Interviewer: The target is an SRPBCC family protein from Chloroflexota, possibly a single domain of it.

Target sequence: MATLSGTTLINKPVDMVFSFITNAENHKAWQPMLKEAKVTPPGPIGVGSTYIYTTEVMGRRIETKMQVSRFEQNCLWAFKTIGVPQPVETVYAFQPEANATRLTITMEVPAGAYPAAAEAMIKQQMQKSLEDQGKQLKSILEK

Starting nanobody, numbered sequentially along the chain: EVQLVESGGGVVQPGGSLRLSCVASRITVSTRSMAWYRQTPGNQRDWLATIFSKGYTYYADSVKGRFTVSRDNAKNTVYLQMNSLRPEDTALYYCRDQYDGYWGQGTLVTVSS

Co-folded model of the target and the binder:
């Protein structure tokens, strides 16, 4: 089990940041390979809500499903990939600080999720991806 | 009306420990995220630690490994165990209900030799 995390201070209120990040309609704005995102069932997000992503890789469309595993309005949003042998859980934690939001993105990677020979390089790439996501979200939300 | 009452502050030497308590009324601490903040004069309240309704905990980098947030659901109380205290930990410490945004009145911690 490995835990990777990145923290970003976004100078916007927590309800705005949380609402933007959890709304599937916004996900294409900061995830450039994403062609389509939808959530089922429709309505308010909660534990059990499923995000369905369509990405295009090498000209092929790949569908990925992530199910919400933890949820507290304006505080916590977490999800796991569905249909894989060793799902990675991604956790977004939101802490208000004055009129800003301290956003922590955490990935919990189970042992054996990646080949041992490549594990260190994959962890480094995942860490950089977390930090880049935080910077992208800060840039978008503060505009 | 919701009340959050912090206690356990005091004067302690560097390297010492203190345990803060936050007793809640008119809300149930186990049903929402509860957090600890601290404030020094002239500055905003800085987030330190959160315990989520399901028991998960998160910490600011400045206190990770030294501070522990916990709760006792039967007493409707949230705790902050502070170890290895430093002079820079001197502050007014607040409990906050992260769901509705209620604050306590604060308890003063002074770390000095």
């Amino acid at each position: 089990m490995a835990t990777l995390s990145g923290t970003t201070l976004i100078n916007k209120p927590v309800d705005m940041v949380f609402s933007f990040i959890t709304n599937a309609e916004n996900h294409k704005a900061w995830q450039p390979m994403l062609k389509e995102a939808k959530v089922t069932p429709p309505g308010p997000i909660g534990v059990g809500s499923t995000y369905i992503y369509t990405t295009e890789v090498m000209g092929r469309r790949i569908e990925t499903k992530m199910q919400v595993s933890r949820f507290e309005q304006n505080c916590l949003w977490a999800f796991k990939t569905i249909g894989v042998p060793q799902p990675v859980e991604t956790v977004y934690a939101f802490q208000p600080e004055a009129n800003a939001t301290r956003l922590t993105i955490t990935m919990e990677v189970p042992a054996g999720a990646y080949p041992a020979a490549a594990e260190a390089m994959i962890k480094q790439q995942m860490q950089k991806s977390l930090e880049d996501q935080g910077k992208q979200l800060k840039s978008i939300l503060e505009k | 009306e919701v009340q959050l009452v912090e206690s356990g502050g005091g004067v302690v030497q560097p390297g010492g420990s203190l345990r803060l308590s936050c007793v809640a009324s008119r809300i149930t601490v186990s049903t929402r995220s509860m957090a600890w903040y601290r404030q020094t004069p002239g500055n905003q309240r800085d987030w330190l630690a959160t315990i989520f309704s399901k028991g998960y905990t998160y910490y600011a980098d400045s206190v990770k490994g030294r501070f522990t947030v916990s709760r006792d659901n039967a007493k409707n109380t949230v705790y902050l165990q502070m170890n290895s205290l430093r002079p820079e930990d001197t502050a007014l410490y607040y409990c906050r209900d992260q769901y509705d945004g209620y604050w306590g009145q604060g308890t003063l911690v002074t770390v000095s030799s």

Designer: Every structure and outcome here is a computed prediction, and none is an assay result.

Interviewer: What does V29I+F52H+Q98G do to the starting nanobody?

Designer: It gives a large predicted loss, with no reliable placement on the target. In the starting design, our reference, the binder's F52 in CDR2 lies against the target's E72, C75 and L76. Binder Q98 in CDR3 hydrogen-bonds to target Q95 and touches P96, while binder V29 in CDR1 has no lasting contact. Histidine is more polar than phenylalanine and glycine has no side chain, so either could matter.

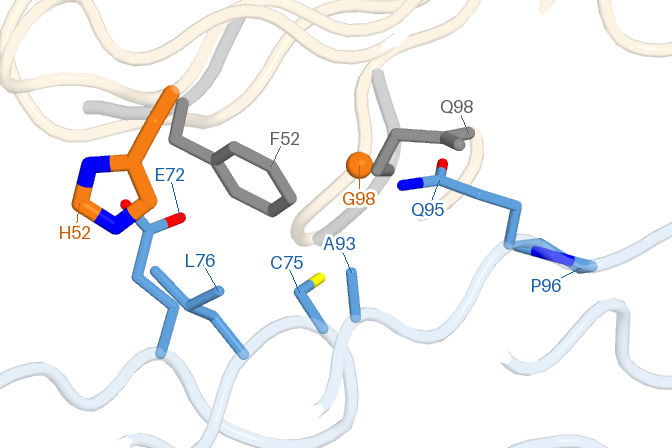
F52H and Q98G are laid onto the reference pose near target E72, C75, L76, Q95 and P96, with old side chains gray, new ones orange and target residues blue. Each close-up shows one of several predicted models, with close polar atoms joined by dashes; only those that persist from model to model count as bonds in the text.

Interviewer: And V29I+Y58F+Q98N?

Designer: Another large predicted loss, without a dependable pose. The binder's Y58, in CDR2, rests on target strand residues A93 and T104. Phenylalanine keeps its ring but drops the hydroxyl, and asparagine at binder position 98 may be too short to reach target Q95. These effects can't be separated from that of V29I.

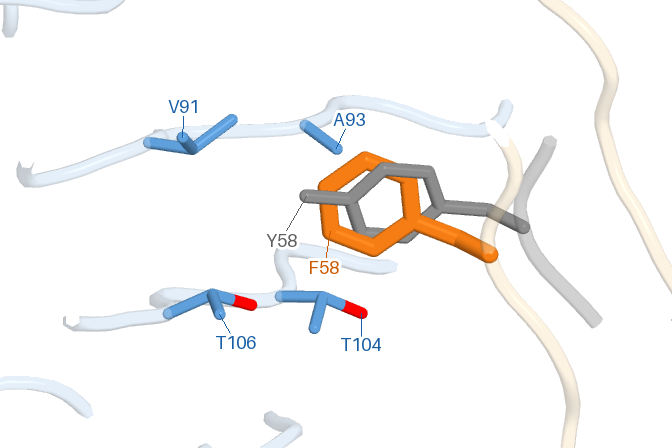
Y58F is shown with target V91, A93, T104 and T106.

Interviewer: How does R32K+S33R+S53Y fare?

Designer: The predicted loss is large, and the binding position becomes uncertain. Binder S33 in CDR1 and S53 in CDR2 hydrogen-bond to target E72 through both backbone and side chain, while binder R32 only grazes it. Arginine might seem a good partner for glutamate, but I suspect that bulky replacements for the serines crowd this close approach.

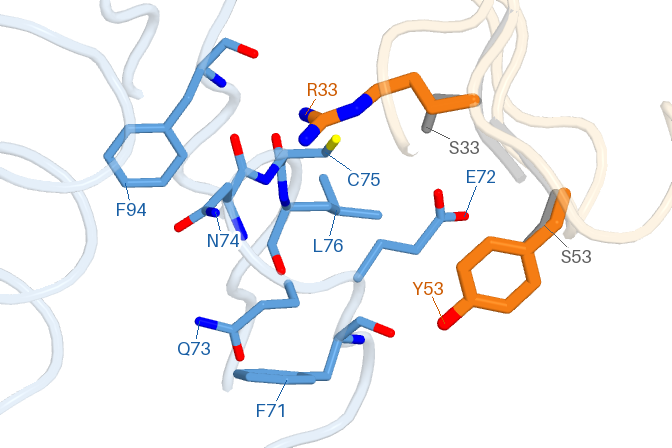
S33R and S53Y are overlaid on the reference pose near target F71, E72 and C75.

Interviewer: What about V29I+Q98G+D100K?

Designer: That is a large predicted loss, with no settled pose. Binder V29 and CDR3's D100 have no regular target partners, so the only direct contacts at stake are those of binder Q98 with target Q95 and P96. Still, V29I or the charge reversal could act indirectly on the loops.

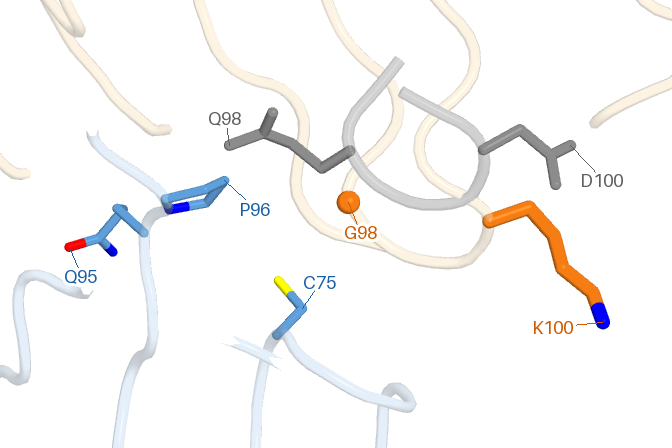
Q98G and D100K appear with target C75, Q95 and P96.

Interviewer: Where does R32E+Y58F+R96H come out?

Designer: At a large predicted loss, and the model cannot place it reliably. R32E puts a negative charge near the target's acidic E72, which may repel it. The binder also gives up the Y58 hydroxyl and its CDR3 R96, which brushes target P96. No single edit can be blamed.

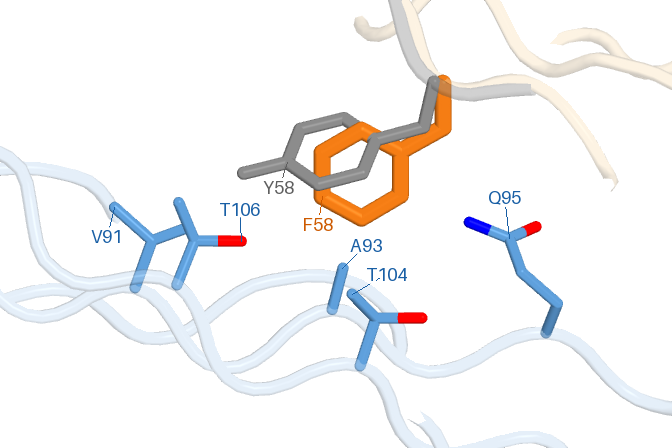
Y58F is superimposed on the reference pose beside target A93, T104 and T106.

Interviewer: What happens with R32W alone?

Designer: A large predicted loss follows, and no convincing pose remains. Binder R32 makes only glancing contact with target E72, so the contacts explain little. Its positive charge may favor that acidic neighbor, or a bulky indole may disturb CDR1.

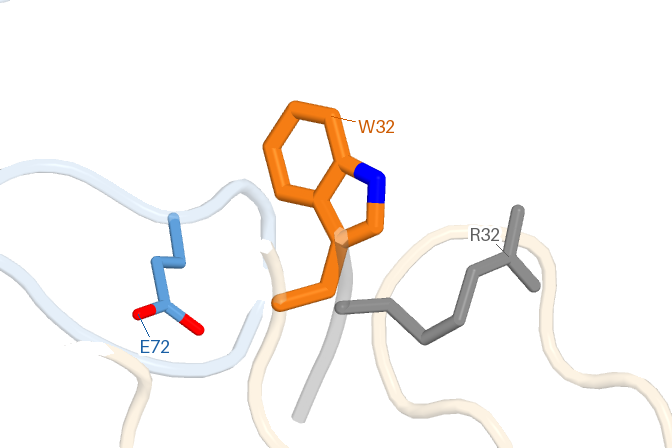
R32W is shown with target E72.

Interviewer: And S33N+T50W+S53Y?

Designer: This step brings a large predicted loss, again with the placement unresolved. Both binder serines that bond to target E72 are replaced. So is CDR2's T50, which sits against target Q95 and hydrogen-bonds to it. All the new side chains are larger, so crowding is plausible, though I can't say where.

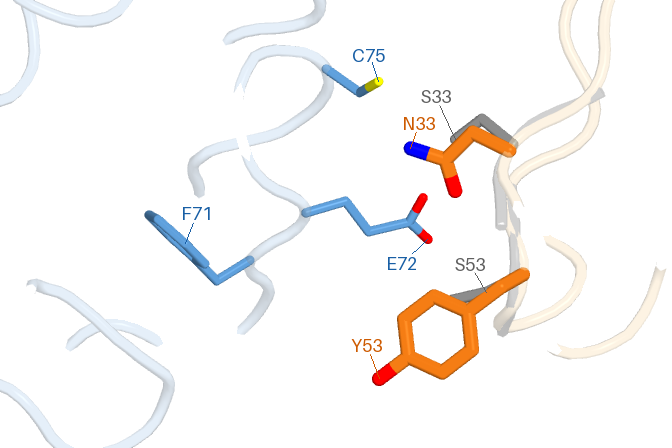
S33N and S53Y are laid onto the reference pose near target F71, E72 and C75.

Interviewer: What does R96K do?

Designer: It produces a large predicted loss and leaves no trustworthy pose. The charge is retained, and binder R96 only skims target P96, so the contacts don't account for this. Arginine's broad guanidinium group may support the nanobody's own structure in a way lysine cannot.

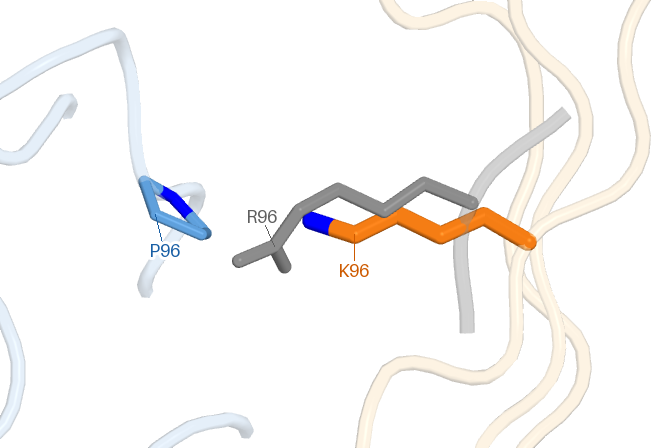
R96K appears beside target P96.

Interviewer: How about S53H?

Designer: The result is a large predicted loss, with no clear docking position. Binder S53 offers target E72 both a backbone hydrogen bond and a hydroxyl. Histidine can also donate a hydrogen bond, but its ring probably can't match serine's short reach. This edit stands alone, so position 53 itself is sensitive.

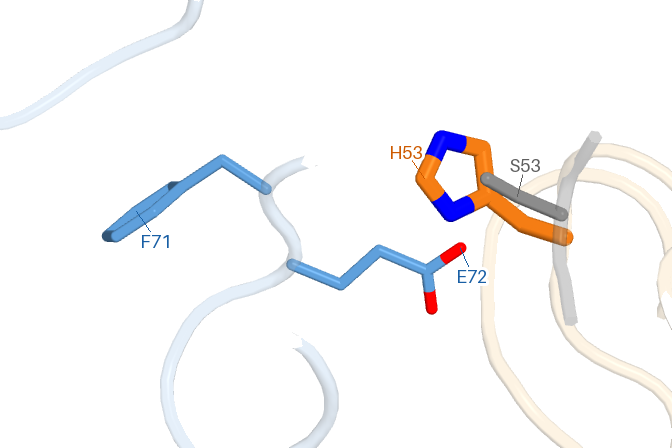
S53H is shown with target F71 and E72.

Interviewer: What comes of S33A+Y56L+D100E?

Designer: A large predicted gain, and this becomes the reference. Binder A33 gives up serine's side-chain bond to target E72 but keeps the backbone bond and the contact with C75. In CDR2, L56 leans on target R70 as the tyrosine did, and binder E100, like the aspartate, has no consistent partner. Binder F52 now also reaches target A93. Alanine may suit the nonpolar cysteine, and leucine the hydrocarbon stretch of arginine, but no edit can take the credit alone.

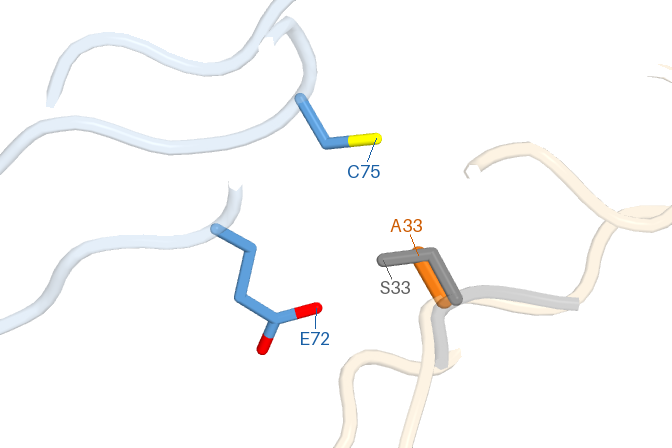
S33A is shown with target E72 and C75.

Interviewer: With those edits carried forward, what does F52S do?

Designer: It causes a large predicted loss, and the pose is no longer reliable. The binder's F52 ring spans target E72, C75, L76 and A93, a mostly nonpolar patch. Small, polar serine would leave it uncovered, which suggests that hydrophobic bulk matters here.

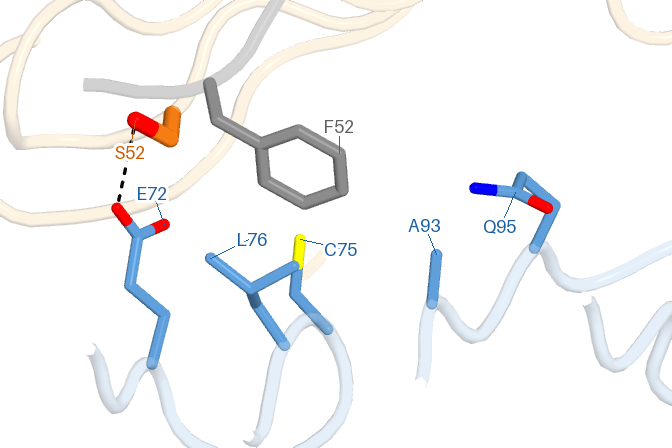
F52S appears with target E72, C75, L76, A93 and Q95.

Interviewer: And S53K+L56I+Y58G?

Designer: The predicted loss is large, with no firm placement. Binder position 53 loses its hydroxyl for target E72, and the side chain next to target R70 changes its branching. Glycine removes binder Y58's ring, which in this reference touches target A93 and T104 and hydrogen-bonds to T106 through its hydroxyl. Any of these could contribute.

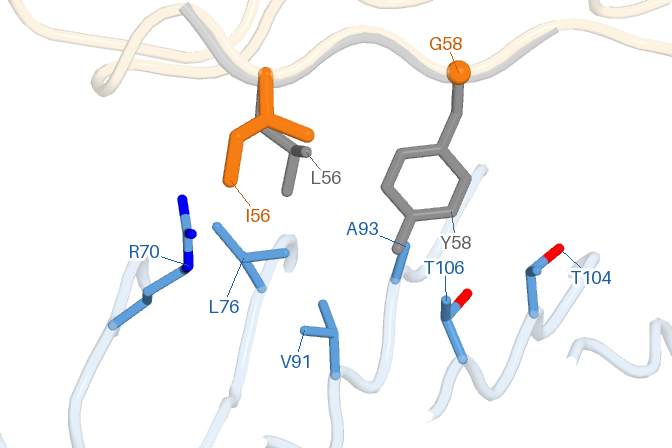
L56I and Y58G are overlaid on the reference pose near target R70, L76, A93, T104 and T106.

Interviewer: How does R32L+A33S+S53P compare?

Designer: It is a clear predicted loss. The nanobody adopts a different pose, in which none of the edited residues keeps a stable target contact. Their links to target E72 and C75 are gone. Proline has neither a hydroxyl nor a backbone NH to donate, which could release E72, but the other edits may contribute.

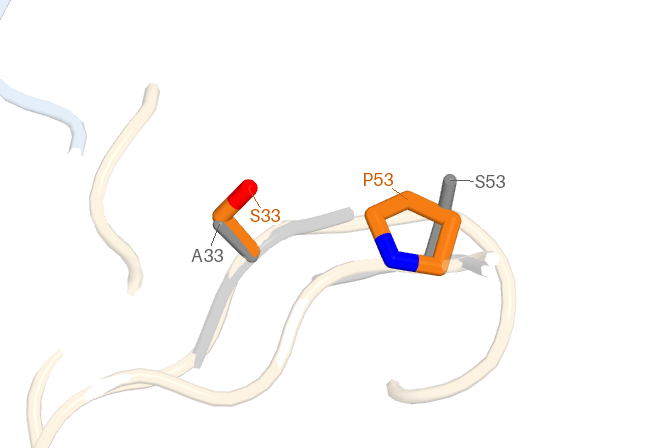
A33S and S53P are shown with the old binder laid onto the new pose, where no target residue is close enough to draw.

Interviewer: What about T50M+S53F+Y58E?

Designer: We get a large predicted loss and no credible pose. The binder gives up the hydroxyls serving target Q95 and E72, and puts a charge where its Y58 ring covers target A93 and T104. Each looks unfavorable, but their shares are unknown.

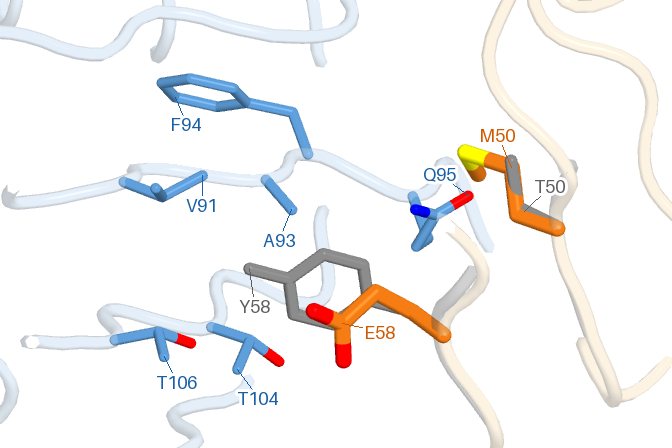
Y58E and T50M are laid onto the reference pose near target A93, Q95, T104 and T106.

Interviewer: And S53H+K54H+L56F?

Designer: That also gives a large predicted loss, leaving the placement in doubt. S53H is unfavorable alone in the starting design and may be enough here. The binder also loses K54's positive charge, at the fringe of target E72, and gains a ring beside target R70.

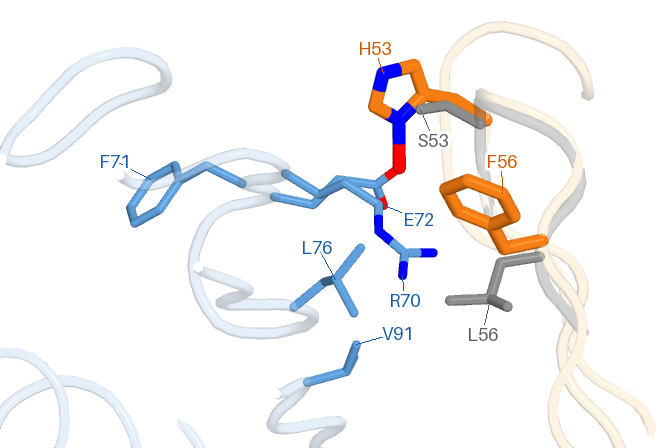
S53H and L56F appear with target R70, F71, E72 and L76.

Interviewer: What does Y58L give?

Designer: A clear predicted gain, so it becomes the reference. Binder L58 still rests on target T104 but loses tyrosine's contact with A93 and hydrogen bond to T106. Binder F52 also loses touch with A93. These lost contacts don't explain the gain; perhaps a compact nonpolar side chain fits the strand surface more comfortably.

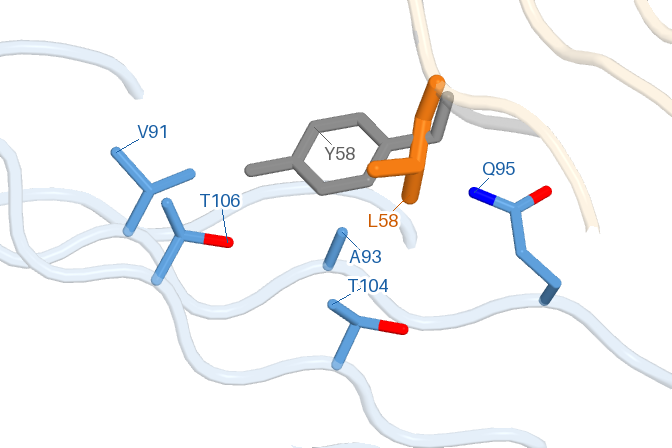
Y58L is shown with target A93, T104 and T106.

Interviewer: Which design is best overall?

Designer: The one carrying S33A+Y56L+Y58L+D100E. It shows a large predicted gain over the start, with moderate confidence in the modelled interface.

Final sequence: EVQLVESGGGVVQPGGSLRLSCVASRITVSTRAMAWYRQTPGNQRDWLATIFSKGLTLYADSVKGRFTVSRDNAKNTVYLQMNSLRPEDTALYYCRDQYEGYWGQGTLVTVSS

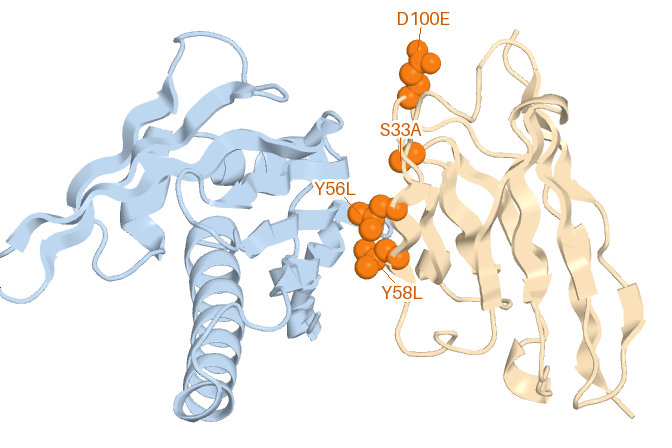
The whole final complex shows the target in pale blue and the binder in pale orange, with side chains that differ from the start as orange spheres.

Interviewer: What does this target want from a binder?

Designer: The predictions favor small residues around target E72: serine at binder position 53 for hydrogen bonding, and alanine at 33, bonding through its backbone and touching target C75. They favor the binder's F52 ring over target C75 and L76, its L56 against target R70 and L76, and its L58 on target T104. Of those leucines, only L58 is supported by a single edit.

Target Q95 takes hydrogen bonds from binder W47, T50 and Q98. The binder's framework carries much of this side: W47 also lies against target E97 and R102, Y37 bonds to the backbone of target P96, and Q44 touches target A98. These framework residues are never varied, nor is binder D46, whose charge sits close to the like charge of target E97.

The predictions argue against bulk or proline at binder position 53, a small polar residue at 52, and casual replacement of binder R32 or R96, which seem to matter more than their slight contacts suggest.